# Mutating a nanobody against a *Vibrio mediterranei* BIG2 domain-containing protein

Target, the BIG2 domain-containing protein (possibly a single domain of it): MTHAVLTTIQMTPALGSVAQNQAEALTAIATYSDTSSSNVTHSVAWISRDNNIVTVTSEGVLTAVREGTTAITAIKDGIISNEADVHVC

Starting nanobody, numbered sequentially along the chain: QVQLQESGGGLVQAGGSLRLSCAASGSSIDNDFVGWYRQAPGKQREFVAISDRVNPVYAGSVKGRFTISRDNAKNTVYLQMNSLEPEDTAVYYCNVYRDYTYYWGQGTQVTVSA

A model of the two together, with the target as the first chain:
Amino acid sequence: MTHAVLTTIQMTPALGSVAQNQAEALTAIATYSDTSSSNVTHSVAWISRDNNIVTVTSEGVLTAVREGTTAITAIKDGIISNEADVHVC
Amino acid sequence: QVQLQESGGGLVQAGGSLRLSCAASGSSIDNDFVGWYRQAPGKQREFVAISDRVNPVYAGSVKGRFTISRDNAKNTVYLQMNSLEPEDTAVYYCNVYRDYTYYWGQGTQVTVSA
């Protein structure tokens, strides 16, 4: 019996510019090989590509720390989500 | 383009350790996600570990036993495998993820005997 495997992760919302010290809540939706989907926001690893610019909690809450540009992504079972580019002003 | 070459596989008794290496050439991997996957015969390729420069993530079956690391000066990725079990027997592939594209090595065989 073959069980469903994770195929994609979509992170939302798309981000653009975020003011310093503002927080944003992110959501991760997984799609599986049997075409089902689920909210995996609390089970993905949230990654900031530069924690000096933006931090993100294990619950998907982003905080803008310092002026600059970086990206956020989510990872589960080796699947890497889209990247959200974030510009902190 | 990046080219990947794994080494360090072999035969080991259960409970033993191995360290796999993956040398990257062609371009720097400094800003990439790097990872290790494995495939046992007749099975789908399975995620083992992935990391950017500082944030490692592991499959549950290997957490606490395996450690991914990299040496960006040598453009090389490592997988330290401790407390090996027969279920860890597989071909291990290193991987670089860049610009929505996965780049794969040729694989190295790891065999864990009871």

All structures and binding outcomes here are predictions drawn from modeled interfaces, not measurements.

## D32E

The predicted affinity conferred by D32E exceeded that of the starting nanobody. D32, in CDR1, had only grazed the target's R49, and the longer glutamate kept the negative charge but made no stable contact with the target. The contacts did not explain the gain. This design became the parent, the sequence on which further mutations were made.

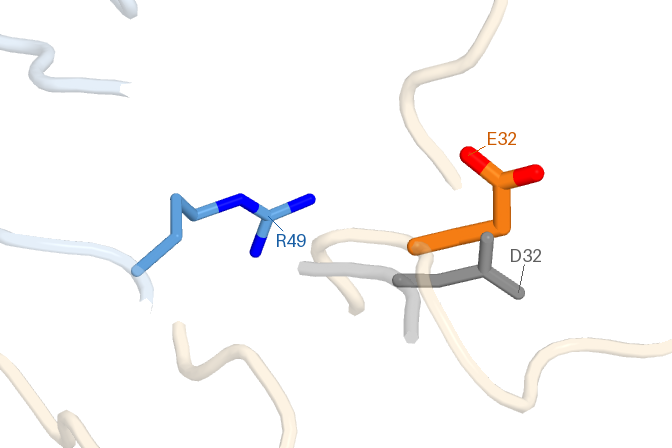
D32E beside the target's R49, with the old side chain in gray, the new one in orange and target residues in blue. Each close-up shows one of several predicted models, with close polar atoms joined by dashes; the text counts only contacts that most of the models share.

## D52Y

Against the target, the D52Y form was predicted to perform worse than the parent. D52, in CDR2, had lain against the target's R49 and formed a salt bridge with it. With tyrosine there, the nanobody could not be placed reliably, perhaps because this parent depended on the charge pair. The mutation was dropped.

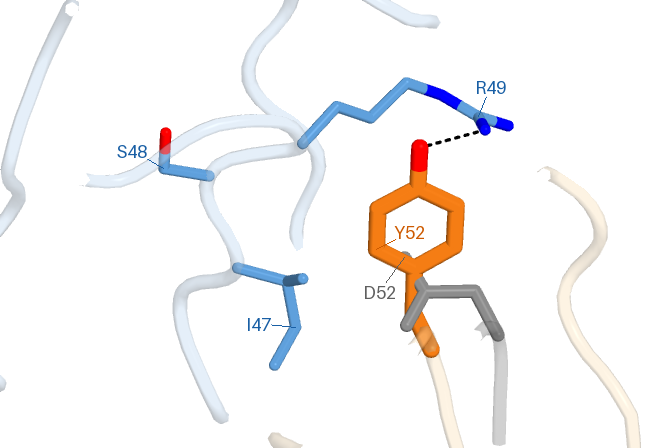
D52Y with target residues I47, S48 and R49.

## D52Y/P56K/Y97W

With D52Y/P56K/Y97W, the parent was outperformed as a predicted binder. Y52 gave up the salt bridge but rested against the target's I47 and R49, hydrogen bonding to both the side chain and backbone of R49. In CDR3, Y97 had covered the target's I80, and the larger tryptophan reached E83 as well. CDR2 position 56 made no lasting contact as either proline or lysine.

Elsewhere, the nanobody's F33, I50 and Y100 gained contacts with the target's I47, G78 and N82, respectively, while its N55 lost a hydrogen bond to the target's S48 backbone. Since D52Y alone had done worse, the gain probably required at least one of its companions. All three were carried forward.

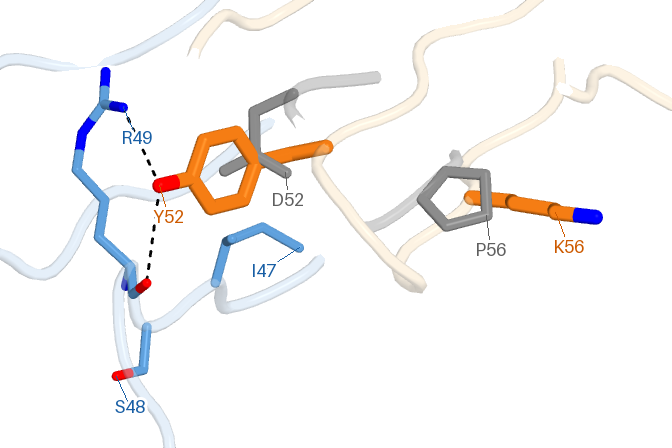
D52Y and P56K with target residues I47, S48 and R49.

## Y102R

The Y102R change was predicted to help binding. The CDR3 tyrosine had formed a hydrogen bond to the backbone of G78, in a target loop, and arginine did the same. Its positive charge may have suited the neighborhood of the target's D77, but no salt bridge appeared and the contacts left the gain unexplained. R102 joined the parent.

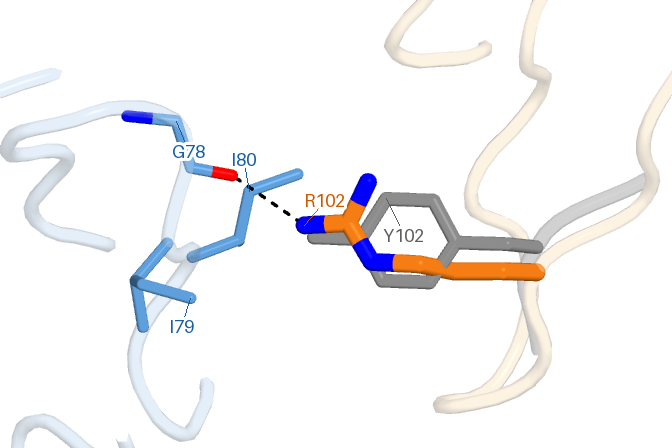
Y102R with target residues G78, I79 and I80.

## W97Y

The computed affinity conferred by W97Y fell far below the parent's. W97 had spanned the target's I80 and E83, and restoring the smaller tyrosine left the binding mode uncertain. This reversion isolated one of the three mutations introduced together and suggested that the broad indole ring was important to their gain. W97 stayed.

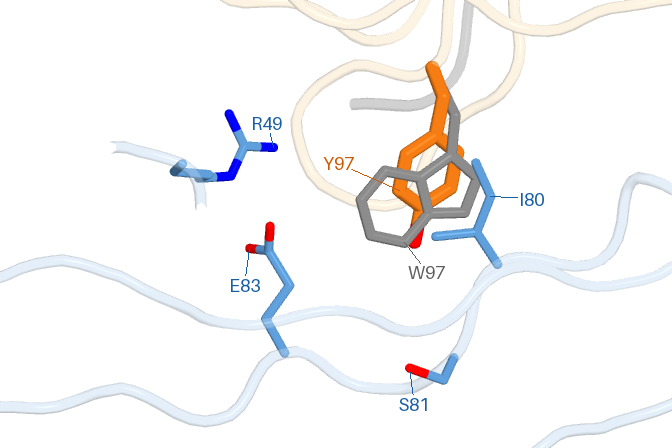
W97Y with target residues R49, I80, S81 and E83.

## Y52F/Y100E/R102K

The Y52F/Y100E/R102K form performed far worse than the parent in the prediction, and no dependable complex emerged. Phenylalanine lacked the hydroxyl with which Y52 could hydrogen bond to the target's R49. In CDR3, Y100 had leaned on the target's N82 and bonded to the backbone of E83, so glutamate removed a ring and risked placing like charges together. Lysine shortened the side chain that had reached the target's G78 backbone. No single mutation could be blamed, and none was kept.

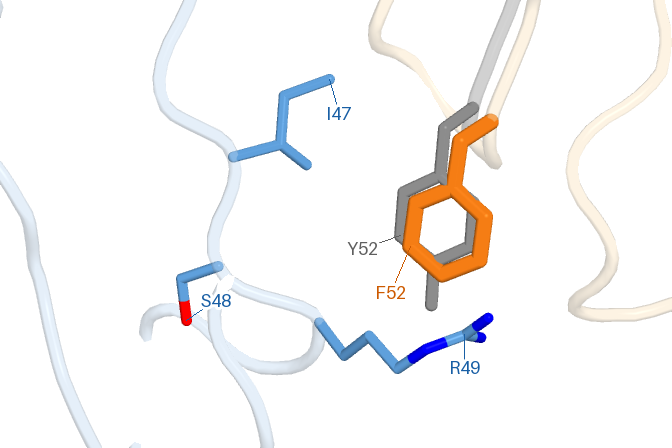
Y52F with target residues I47, S48 and R49.

## I50T/Y52D/R102S

With I50T/Y52D/R102S, the parent remained by far the better predicted binder. I50, in CDR2, had nestled against the target's I75, G78 and I80, a largely nonpolar patch that threonine would be expected to fill less well. Aspartate removed the Y52 ring from the target's I47 and R49, and serine was probably too short to reach G78 as R102 had. The design had no well-defined placement, and these effects could not be separated. It was discarded.

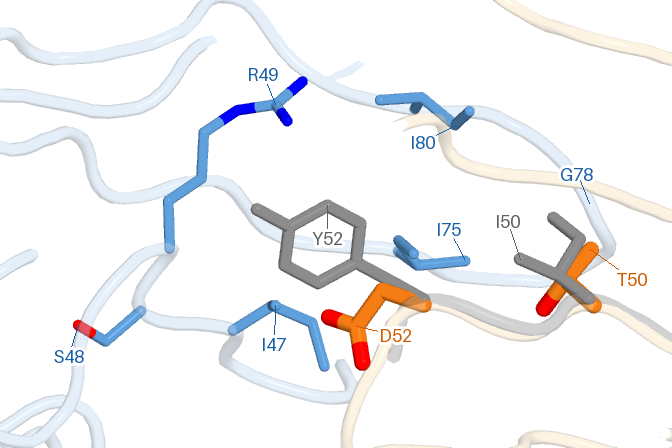
I50T and Y52D, overlaid on the parent's pose, with target residues I47, S48, R49, I75, G78 and I80.

## N55Q

The N55Q change was about neutral for predicted binding. In CDR2, asparagine and the longer glutamine both lay against I47 on a target strand, suggesting room for either amide. The nanobody's Y52 lost a hydrogen bond to the target's R49 at no evident cost. The parent kept N55.

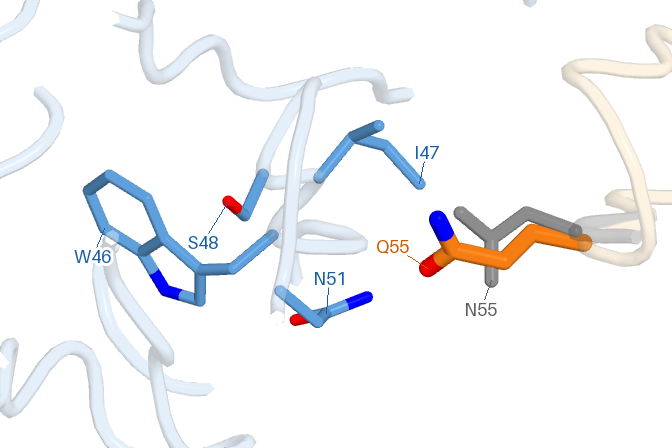
N55Q with target residues W46, I47, S48 and N51.

## I50W

The modeled affinity conferred by I50W trailed the parent's by a wide margin. Isoleucine had fitted against the target's I75, G78 and I80, whereas the tryptophan design found no convincing fit. Both side chains are hydrophobic, so the likely problem was the bulk of a rigid double ring in a confined space. I50 was retained.

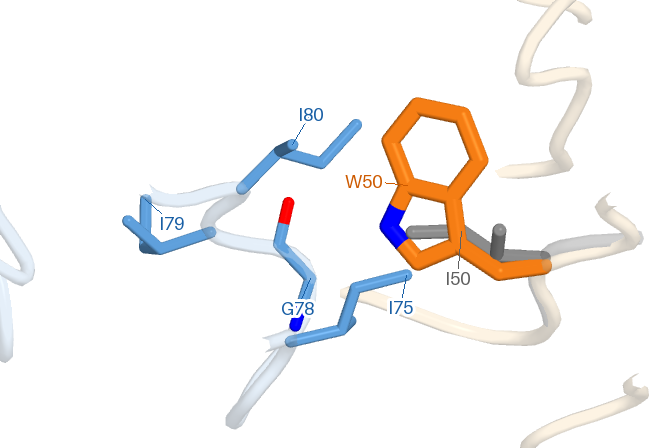
I50W, overlaid on the parent's pose, with target residues I75, G78, I79 and I80.

## Y52D

Against the target, the Y52D form was predicted to perform far worse than the parent. Aspartate restored the salt bridge to the target's R49 but gave up tyrosine's contact with I47. The nanobody's N55 regained its bond to the target's S48 backbone, and its V57 met A45. Meanwhile, its I50 lost contact with G78, and its R53 lost a hydrogen bond to the R49 backbone.

Aspartate had beaten tyrosine in an earlier parent, so the preference at position 52 apparently depended on the surrounding mutations. The parent kept Y52.

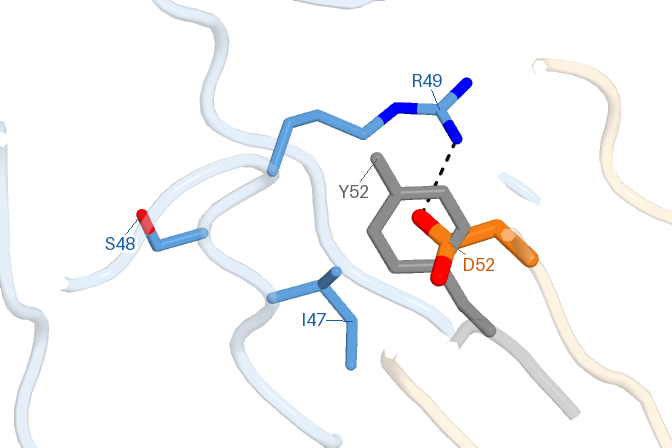
Y52D with target residues I47, S48 and R49.

## N31S

With N31S, the parent was still the better predicted binder. This CDR1 position hydrogen bonded to the target's R49 through its own backbone, and serine preserved that bond. The contacts therefore gave no reason for the decline, although asparagine may have helped shape the loop. N31 stayed.

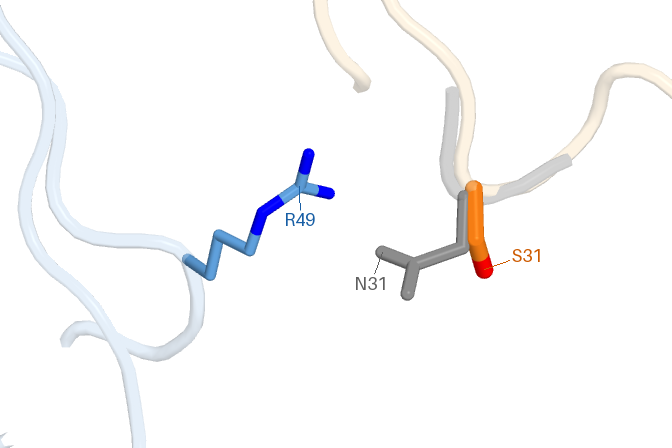
N31S with the target's R49.

## Y52Q

The Y52Q change improved predicted binding. Tyrosine had pressed against the target's I47 and R49 and hydrogen bonded to R49, while glutamine only brushed I47, S48 and R49. The nanobody's N55 gained a bond to the target's S48 backbone, its V57 gained contact with A45, and its R53 lost the bond to the R49 backbone.

Those same shifts had accompanied Y52D, so they could not explain the gain alone. One difference was that the nanobody's I50 now stayed against the target's G78. A flexible, neutral side chain may have let CDR2 settle without disturbing that contact. This design became the parent.

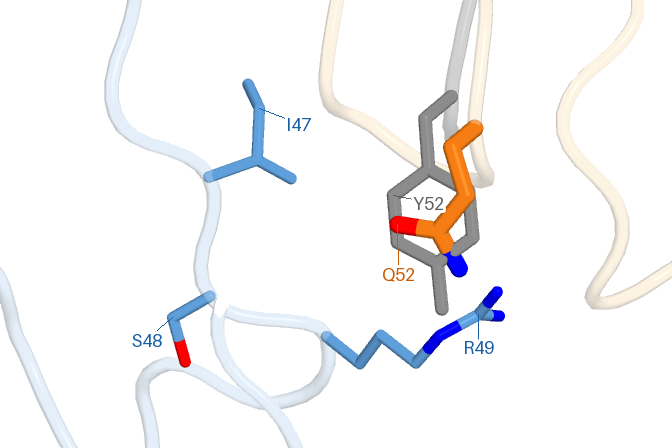
Y52Q with target residues I47, S48 and R49.

## W97Y in the Q52 parent

The predicted affinity conferred by W97Y was far below that of this parent too. Tyrosine kept contact with the target's I80 but did not reach E83. The nanobody's Y100 also lost both its contact with the target's N82 and its bond to the E83 backbone. Tryptophan thus seemed to cover more surface itself and to hold a CDR3 neighbor in place. It was retained.

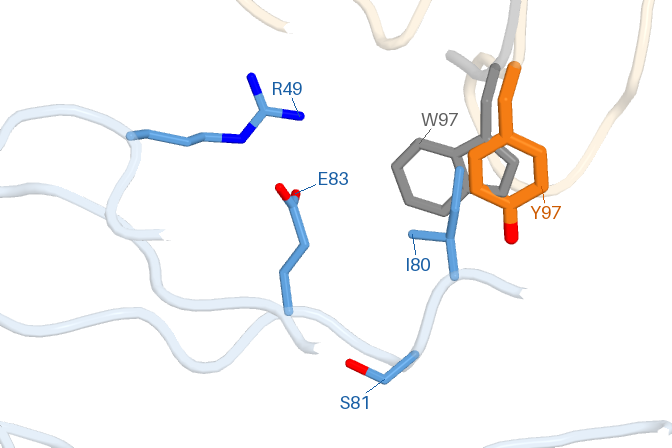
W97Y with target residues R49, I80, S81 and E83.

## F33Q/N55Q/W97H

The F33Q/N55Q/W97H form was computed to perform far worse than the parent, with no trustworthy bound arrangement. F33, in CDR1, had covered the target's I47, R49, T73, I75 and I80, an isoleucine-rich surface probably ill suited to glutamine. Histidine offered a smaller, more polar ring than W97 over the target's I80 and E83. N55Q had been tolerated earlier, though N55 now had a bond to the target's S48 backbone to lose. The aromatic replacements were plausible causes, but neither was isolated. The parent was unchanged.

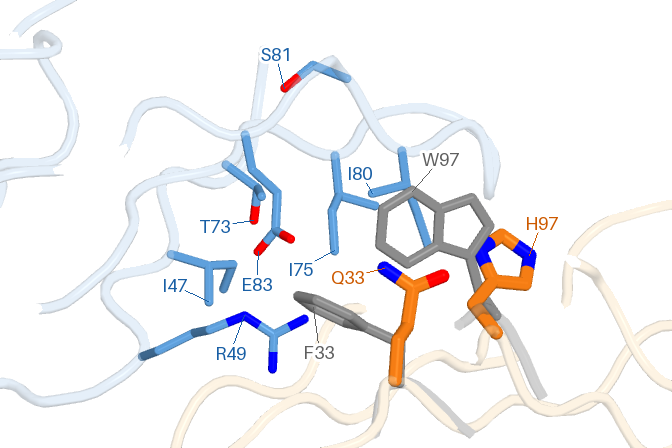
F33Q and W97H, overlaid on the parent's pose, with target residues I47, R49, T73, I75, I80, S81 and E83.

## F33Y

With F33Y, the parent was roughly matched as a predicted binder. Tyrosine kept the contacts with the target's R49, T73, I75 and I80 and added a hydrogen bond to T73. It lost contact with I47, however, and the nanobody's W97 lost the target's E83. The gain and losses may have canceled out. F33 stayed.

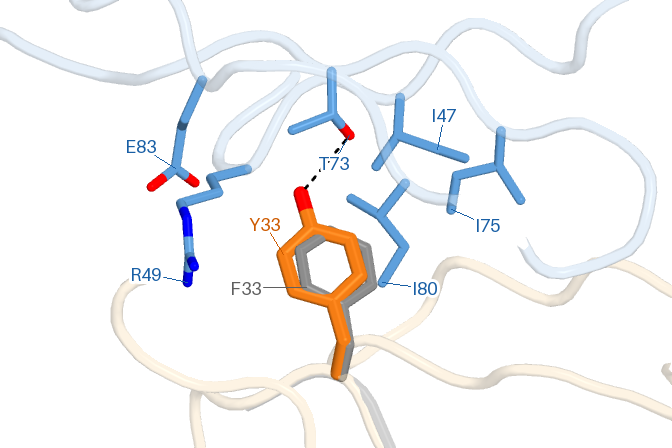
F33Y with target residues I47, R49, T73, I75, I80 and E83.

## F33L/N55V/Y100F

The F33L/N55V/Y100F change severely hurt predicted binding and left the nanobody's position unresolved. Leucine remained hydrophobic but lacked the flat face that F33 had laid across the target's isoleucines. Valine removed the N55 amide, and phenylalanine the Y100 hydroxyl, where the parent had hydrogen bonded to the target backbone at S48 and E83, respectively. Any of these could have contributed, and all were dropped.

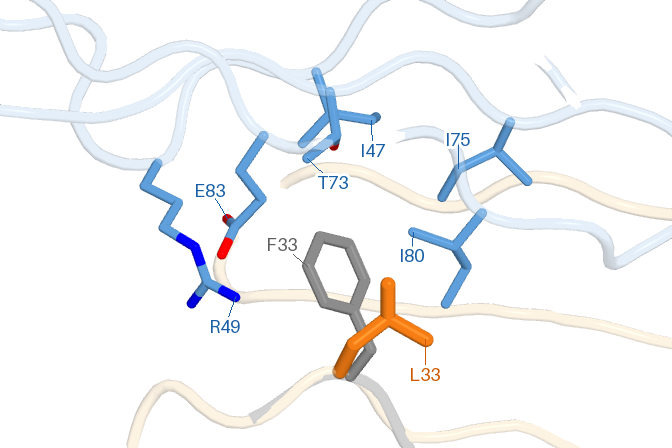
F33L, overlaid on the parent's pose, with target residues I47, R49, T73, I75, I80 and E83.

## I50Y

The expected affinity conferred by I50Y lagged far behind the parent's. Replacing the isoleucine that met the target's I75, G78 and I80 gave no credible model of the complex. As with tryptophan, an aromatic ring was probably too large or the wrong shape for this site. The parent kept I50.

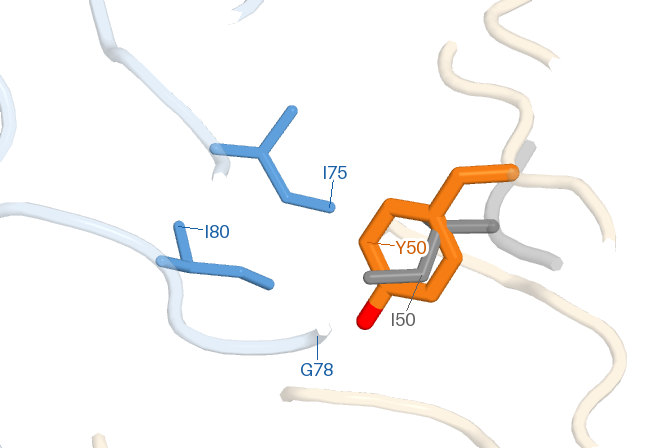
I50Y with target residues I75, G78 and I80.

## The resulting nanobody

The best design overall was the one produced by Y52Q, carrying D32E/D52Q/P56K/Y97W/Y102R relative to the start. It was predicted to bind far better than the starting nanobody, and its interface was modeled with confidence.

Its sequence: QVQLQESGGGLVQAGGSLRLSCAASGSSIDNEFVGWYRQAPGKQREFVAISQRVNKVYAGSVKGRFTISRDNAKNTVYLQMNSLEPEDTAVYYCNVWRDYTRYWGQGTQVTVSA

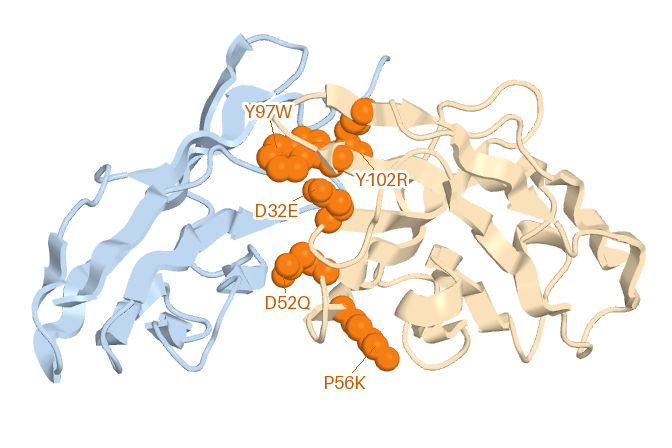
The final complex, with the target in pale blue, the nanobody in pale orange and the side chains that differ from the start as orange spheres.

## What the predictions favor against this target

The predictions favored close hydrophobic coverage of the target's I47, I75 and I80. On the nanobody, that meant phenylalanine or tyrosine at 33, compact isoleucine at 50, and tryptophan at 97, extending from the target's I80 to E83. Framework residues Y37 and F47 met the target's D77–G78 loop, and CDR2's V57 met A45 and I75, though none of these three was varied.

Around this core, the favored design hydrogen bonded to the target's backbone: the nanobody's N55 to S48, Y100 to E83, and both Y37 and R102 to G78. Asparagine was preferred to serine at 31, arginine to tyrosine at 102, and glutamate to aspartate at 32, for reasons the contacts did not reveal. At 52, neutral glutamine did best once the other mutations were present, despite making little contact.

The predictions argued against bulky rings at 50, a return to tyrosine at 97, and restoring the salt bridge from 52 to the target's R49 in the improved background. Every design that replaced Y100 or removed the ring at 33 also fared far worse, although each carried other mutations.